The target, an XRE family transcriptional regulator: MEDSVMKQKEFTTRMYGEAIRERMQELNMSKADLIRTAEISRDTLNRALAGKSVRLSTIGDICDALGVSRDESNDFWETDYYNPKFDRP

The starting design, a 91-residue minibinder: SSPAEEKKIEKEIEKDLQEIKKLKEKFEKKVNKDVEKAKKILEEFQKRLEKFIKKFRGYPSGHDAIKPGLMYEDYLEKLLKRKKKELAALQ

Predicted starting complex, target first:
Amino acid sequence: MEDSVMKQKEFTTRMYGEAIRERMQELNMSKADLIRTAEISRDTLNRALAGKSVRLSTIGDICDALGVSRDESNDFWETDYYNPKFDRP
Amino acid sequence: SSPAEEKKIEKEIEKDLQEIKKLKEKFEKKVNKDVEKAKKILEEFQKRLEKFIKKFRGYPSGHDAIKPGLMYEDYLEKLLKRKKKELAALQ
């Protein structure tokens, strides 16, 4: 099984573009640097920066490239999996 | 050196090469076994995370715990894949 515990299509994930930009500035890292280090496409990074849906695996790759530990990554991304308005018994 | 001495040396070389081959095979089996153990541990982590998600997904504190769990699961899968690749390159 190459996917996460829950199939990705059961929920969406996205990153906070402002958190990414702020961290890039702290590291003096350009978009080109991040694309190269995370091994992602420019289109993928632009989607992440815009707050559009990106795969969890992509979020992991971006966090790794930004030196953000997976255990401390919550400020960089969000999911709609547990929205109280929609996730009722 | 005499022909008889050369034949004795050749037999000693072959014996030593056979022992080196056995050690190489033993090492390869050990490494493969350790990778399989890590894979089984990852599978148990995934099963426990799935149960945790099903049980606690409706609570805010559950959500706060599930997010790093999902990120860590992704990390462990990538780590295992990288170690398998490194071991294959060793052979």

The site combines target helices bearing Leu56, Ser57, Ile59, Asp61 and Asn74, a strand bearing Trp77 and Glu78, and loops around Val5, Arg70 and Tyr81. The binder meets it mainly with helix 3, supported by helix 2 and the loop between them. All structures and binding effects here are model predictions, so experiments might show something different.

## Leu49His

Swapping in Leu49His is predicted to leave a weaker binder. In helix 2, the binder's Leu49 rests against target Val5, whereas the mutant cannot be placed reliably on the target. A polar imidazole is probably a poorer partner for valine than leucine is. The starting design stays.

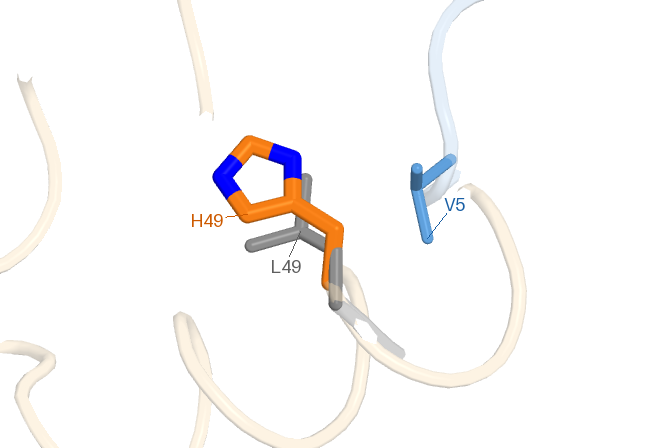
Leu49His laid onto the earlier pose beside target Val5, with the old side chain gray, the new one orange and the target residue blue. Throughout, dashed lines are the polar contacts of just the one model drawn; the description keeps to bonds found in a majority of the models.

## Lys83Arg

Should Lys83Arg be adopted, the target is expected to be held about equally tightly. This helix 3 position keeps its positive charge, and neither side chain makes lasting contact with the target. Binder Ile53 picks up a contact with target Met6, to no evident benefit, and the mutation is not kept.

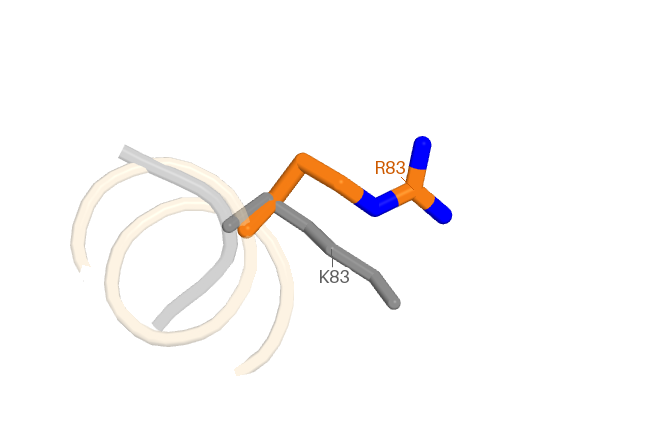
Lys83Arg, with no target residue near enough to draw.

## Met71Phe

Binding-wise, the Met71Phe mutant is modelled as roughly unchanged. From helix 3, the binder's Met71 nestles among target Leu56, Ile59, Arg70 and Trp77, and its backbone hydrogen-bonds to that arginine. Phenylalanine might satisfy the same largely hydrophobic pocket, but the mutant's pose is too uncertain to show this. Methionine remains.

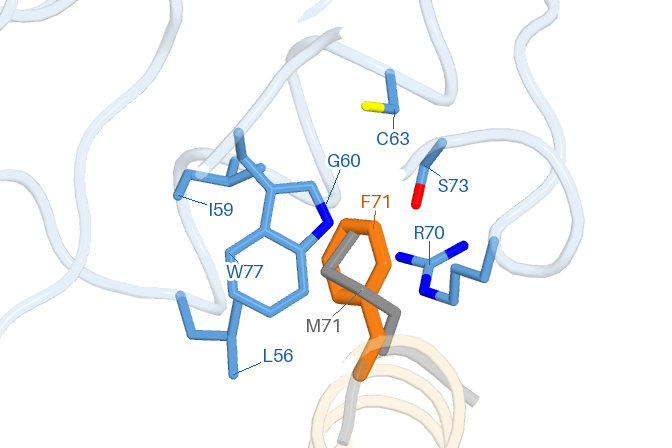
Met71Phe among target residues including Leu56, Ile59, Arg70 and Trp77.

## Lys37Glu/Asp64Asn

Lys37Glu/Asp64Asn is predicted to make the design bind better, and it becomes the best design so far. Binder position 37, in helix 2, has no stable target contact either way. In helix 3, Asp64 only grazes target Asn74, while Asn64 hydrogen-bonds to it through the backbone. Binder His63 also gains a hydrogen bond to target Tyr81, and binder Met71 reaches target Cys63. Removing a negative charge may help the helix settle against an acidic target, though neither mutation is tested alone.

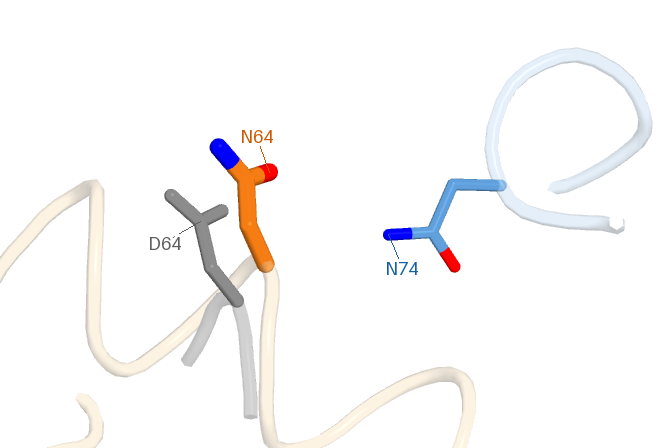
Asp64Asn beside target Asn74.

## Glu50Ile/Arg57Trp

The Glu50Ile/Arg57Trp change badly hurts predicted binding and is dropped. The binder's Glu50, in helix 2, only brushes target Val5, but its loop residue Arg57 lies against target Tyr81 and Phe86 and forms a salt bridge with Asp87. The mutant has no dependable pose. Trading that charge pair for a bulky ring is a plausible cause, although the isoleucine may contribute.

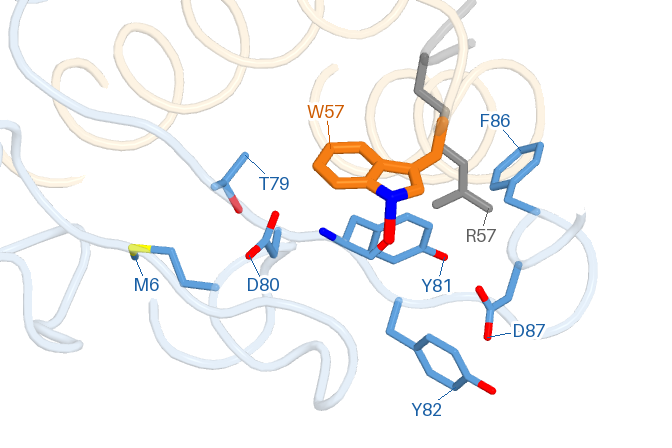
Arg57Trp with nearby target residues including Tyr81, Tyr82, Phe86 and Asp87.

## Ser61Ala

Swapping in Ser61Ala is computed to leave a much stronger binder, and the mutation is carried forward. Neither residue at this helix 3 position steadily touches the target, so contacts do not explain the gain. Alanine favors helices more than serine does, and it may stabilize the beginning of the main binding helix.

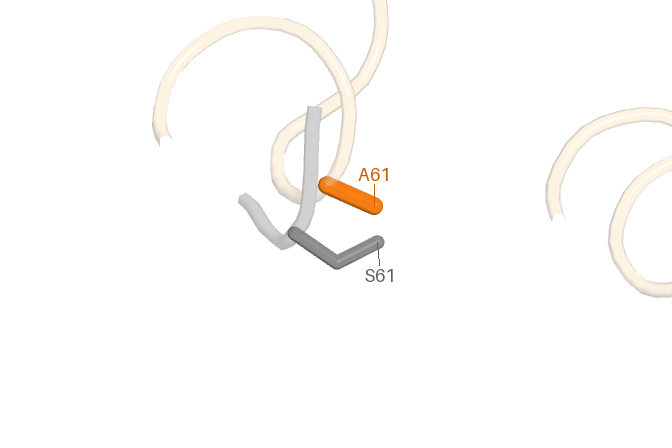
Ser61Ala, with no target residue within drawing range.

## Pro60Ser/Ile66Phe

Should Pro60Ser/Ile66Phe be adopted, the target is predicted to be held far more weakly. Both positions are in the binder's helix 3, where Pro60 has no regular target partner and Ile66 leans on target Tyr82. No trustworthy pose emerges for the mutant. Losing proline could loosen the start of the helix, or phenylalanine could crowd the interface. Neither is kept.

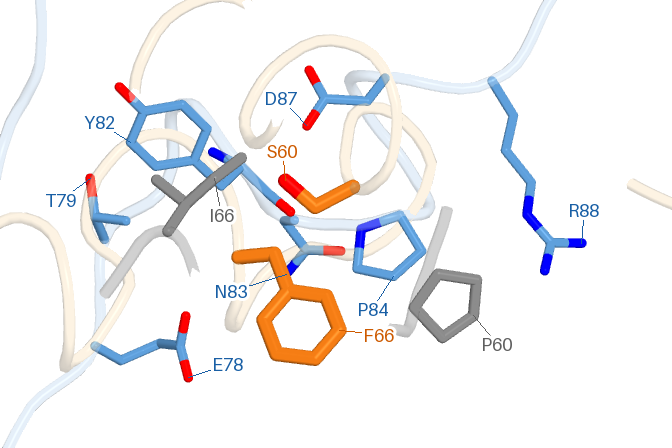
Pro60Ser/Ile66Phe overlaid on the earlier pose, near target residues including Glu78, Tyr82 and Asp87.

## Ile53Met

In predicted binding, the Ile53Met mutant is severely impaired. The binder's Ile53, in helix 2, touches target Tyr82. Methionine instead reaches target Met6, Phe11 and Tyr81 and adds a backbone hydrogen bond to Tyr81, so the contacts do not account for the loss. Perhaps the branched isoleucine supports the local packing better than a flexible chain does. A broader footprint need not be an improvement, and isoleucine stays.

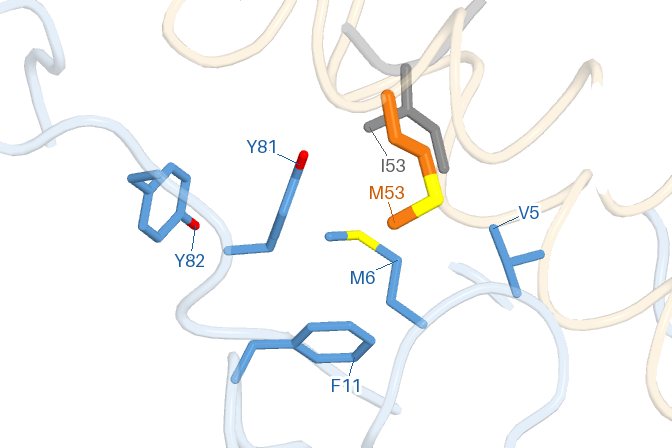
Ile53Met with target Val5, Met6, Phe11, Tyr81 and Tyr82.

## Leu49Ile/Tyr72Gln

Leu49Ile/Tyr72Gln is expected to make the design bind far worse, and is set aside. Binder position 49 has no persistent target contact in either model here. Tyr72, in helix 3, lies against target Arg70 and Asp71 and hydrogen-bonds to the latter. In the mutant the binder shifts, Gln72 meets target Thr79, and target Glu78 loses its hydrogen bond with binder His63 and its salt bridge with binder Lys67. The aromatic ring may help position the helix, though an effect of Leu49Ile on the fold cannot be excluded.

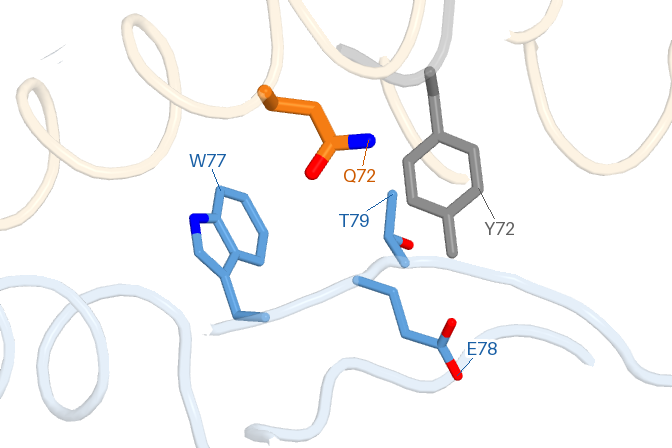
Tyr72Gln with target Trp77, Glu78 and Thr79, the old binder laid onto the new pose.

## Glu77Tyr/Lys78Trp

The Glu77Tyr/Lys78Trp change hurts modelled binding and is not retained. In helix 3, the binder's Glu77 skims target Asp3, and tyrosine makes fuller contact with Met1 and Asp3. Binder Lys78, despite sitting near the positive target Arg70, hydrogen-bonds to the side chain and backbone of target Ser57 and pairs with Asp61. Tryptophan keeps none of this, and the salt bridge from binder Asp74 to target Arg70 also disappears. These polar losses probably outweigh the added packing, which includes new contacts with target Met6 and Ser57.

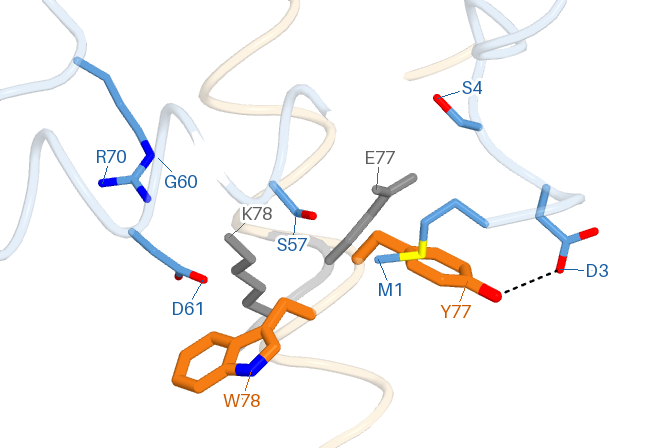
Glu77Tyr/Lys78Trp with target residues including Met1, Asp3, Ser57, Asp61 and Arg70.

## Glu77Leu

Swapping in Glu77Leu is predicted to give a stronger binder, which becomes the best design so far. Where glutamate hardly reaches target Asp3, leucine rests on target Glu2. Binder Ile53, Leu70 and Lys78 also gain contacts with target Tyr81, Met6 and Ser57, respectively. A neutral, helix-friendly side chain probably suits the target's acidic N-terminus better than another negative charge, and this time the neighboring lysine is intact.

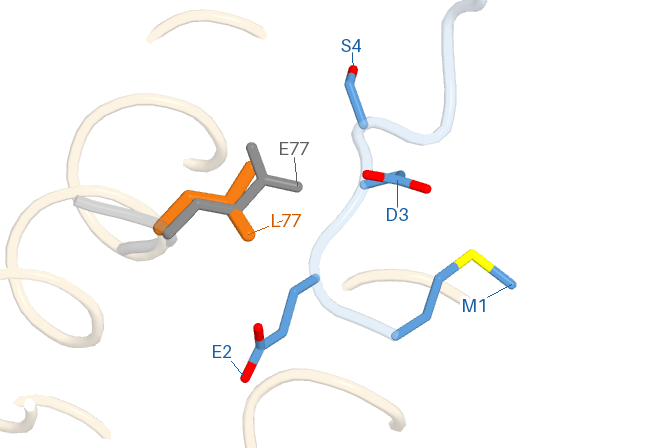
Glu77Leu beside target Met1, Glu2, Asp3 and Ser4.

## Ile66Lys

Should Ile66Lys be adopted, the computed hold on the target is much weaker. In the best design so far, Ile66 of helix 3 makes no consistent target contact, and the mutant's placement is unresolved, so contacts offer no explanation. A charge here may disturb the binder's own hydrophobic packing. Isoleucine is retained.

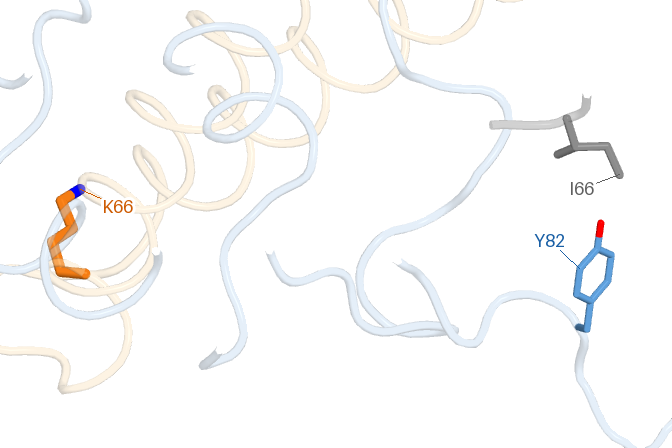
Ile66Lys superimposed on the earlier pose, near target Tyr82.

## Lys67Gly/Glu73Met

Binding-wise, the Lys67Gly/Glu73Met mutant is predicted to be greatly impaired, and it is discarded. The binder's Lys67 lies along target Asn74 and Trp77, hydrogen-bonds to their backbones and forms a salt bridge with Glu78. The binder's Glu73 sits against target Ser4 and Val5, hydrogen-bonding to the serine and the valine backbone. The mutant has no reliable pose. Both mutations remove polar anchors from helix 3, and glycine may also destabilize it, so either could be responsible.

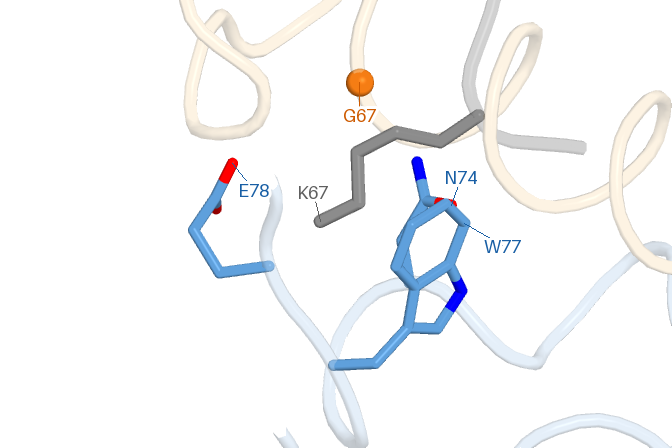
Lys67Gly laid onto the earlier pose, with target Asn74, Trp77 and Glu78.

## Pro68Met/Tyr72Trp

Pro68Met/Tyr72Trp is modelled as making the design bind better, and both mutations are carried forward. In helix 3, Pro68 only grazes target Arg70 and Asn74, whereas methionine settles against target Asp71. Trp72 preserves the hydrogen bond to that aspartate, though not tyrosine's packing. Binder His63 moves from target Tyr82 to Tyr81, forming a hydrogen bond, while binder Ile53 and Met71 lose touch with target Tyr81 and Cys63, respectively. Replacing a proline within the helix may relieve strain, but the two contributions cannot be separated.

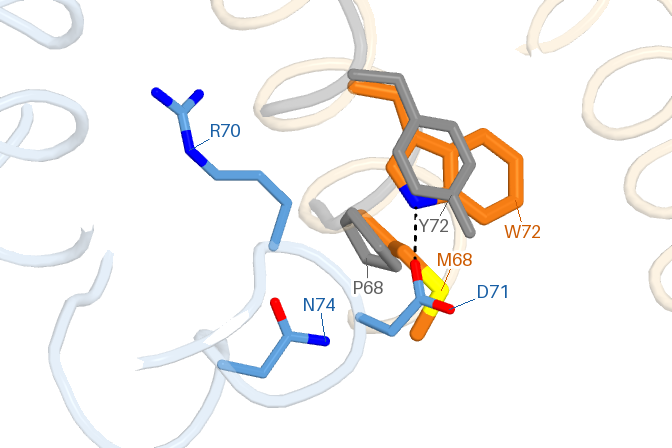
Pro68Met/Tyr72Trp with target Arg70, Asp71 and Asn74.

## Ile66Leu/Lys78Tyr

The Ile66Leu/Lys78Tyr change is expected to hurt binding and is left behind. In helix 3, Leu66 meets target Tyr81 more fully than isoleucine does, but Tyr78 gives up lysine's bonds to target Ser57 and Asp61. Binder Asp74 gains contact with target Leu56 and Ser57, while binder Glu50 and His63 let go of target Val5 and Tyr81, respectively. Again an aromatic residue at binder position 78 accompanies a loss, suggesting that lysine matters, although it is never changed alone.

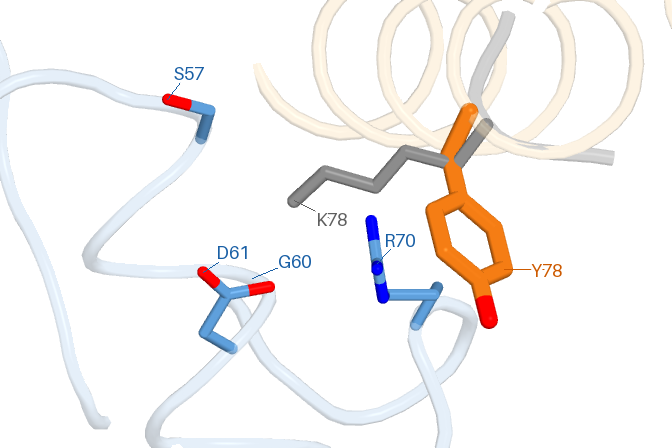
Lys78Tyr with target Ser57, Gly60, Asp61 and Arg70.

## Leu49Val/Leu70Arg

Swapping in Leu49Val/Leu70Arg is predicted to leave a far weaker binder, so both leucines stay. Leu49 in helix 2 touches target Val5, and Leu70 in helix 3 touches target Met6. The mutant cannot be positioned with confidence. Shortening one side chain and charging the other probably spoils this hydrophobic patch or the binder core behind it.

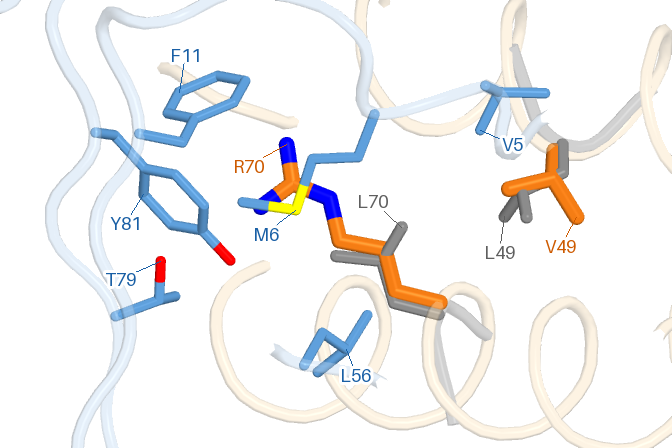
Leu49Val/Leu70Arg overlaid on the earlier pose, with target residues including Val5, Met6 and Phe11.

## Trp72Tyr/Tyr75Arg

Should Trp72Tyr/Tyr75Arg be adopted, the target is expected to be held about as tightly as before. In helix 3, Tyr72 keeps the hydrogen bond to target Asp71 and lies against it and Arg70. Arg75 forms a salt bridge with target Asp64 and, like the tyrosine it replaces, touches target Arg70, now bringing like charges together. Binder Met71 gains contact with target Ser73, while binder Lys78 loses a hydrogen bond to target Ser57. Gains and costs seem to cancel, and the pair is not kept.

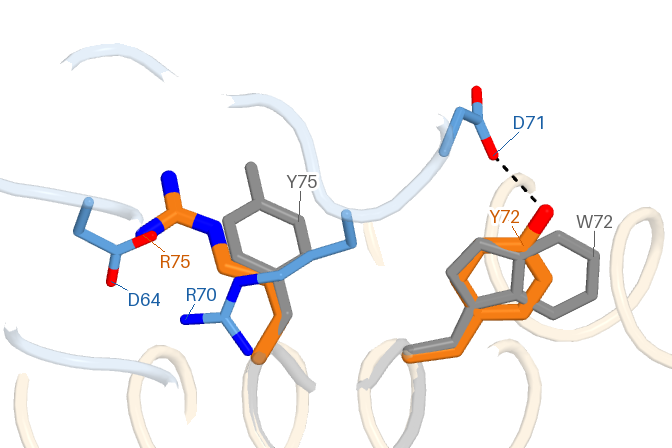
Trp72Tyr/Tyr75Arg with target Asp64, Arg70 and Asp71.

## Arg57Lys/Lys84Glu

In computed binding, the Arg57Lys/Lys84Glu mutant is essentially unchanged. Binder loop position 57 stays positive and exchanges contact with target Phe11 for Tyr81. In helix 3, Lys84 forms a salt bridge with target Glu2, which glutamate turns into a meeting of like charges. That bridge may be worth little, unless the other mutation compensates. The best design so far stands.

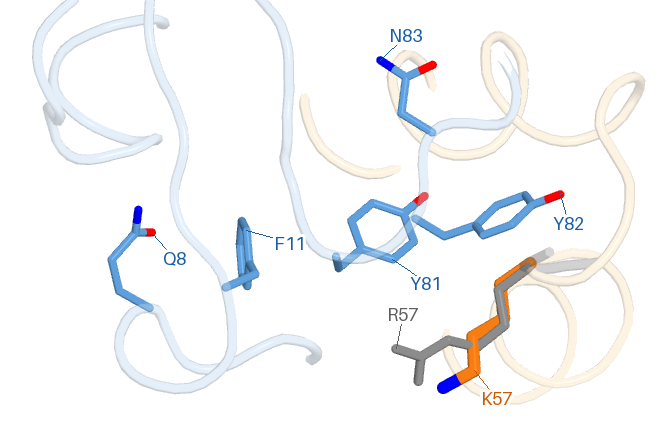
Arg57Lys with target Gln8, Phe11, Tyr81, Tyr82 and Asn83.

## The resulting design

The best design overall carries Lys37Glu/Ser61Ala/Asp64Asn/Pro68Met/Tyr72Trp/Glu77Leu. It is predicted to bind far better than the starting design, and its interface is modelled with confidence.

Its sequence: SSPAEEKKIEKEIEKDLQEIKKLKEKFEKKVNKDVEEAKKILEEFQKRLEKFIKKFRGYPAGHNAIKMGLMWEDYLLKLLKRKKKELAALQ

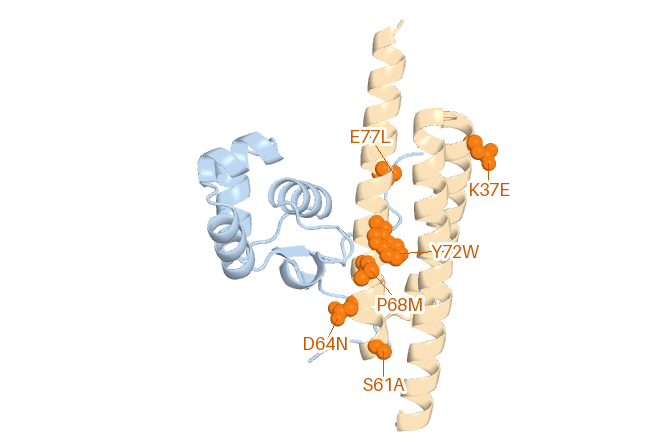
The final complex, with the target pale blue, the binder pale orange and side chains that differ from the start as orange spheres.

The predictions favor a binder whose helix 3 carries the interface, with a hydrophobic center surrounded by polar anchors. At the center, binder Met71 fills the pocket of target Leu56, Ile59, Arg70 and Trp77. Lysines are favored on either side, at binder position 67 for target Asn74, Trp77 and Glu78, and at 78 for target Ser57 and Asp61. Binder His63 and Asn64 hydrogen-bond near the target's strand, while the acidic Glu73 and Asp74 engage target Ser4 and Arg70, respectively. Binder position 72 suits an aromatic hydrogen-bond donor, tryptophan or tyrosine, facing target Asp71.

Toward the target's N-terminus, the models favor leucines at binder positions 49, 70 and 77. They also favor alanine at 61 despite its lack of target contact, methionine at 68 as tested alongside Trp72, isoleucines at 53 and 66, and probably a positive residue at 57. They argue against histidine at 49, methionine at 53 and lysine at 66 and, less directly, against charging the hydrophobic patch or trading the polar anchors for aromatic bulk, methionine or glycine.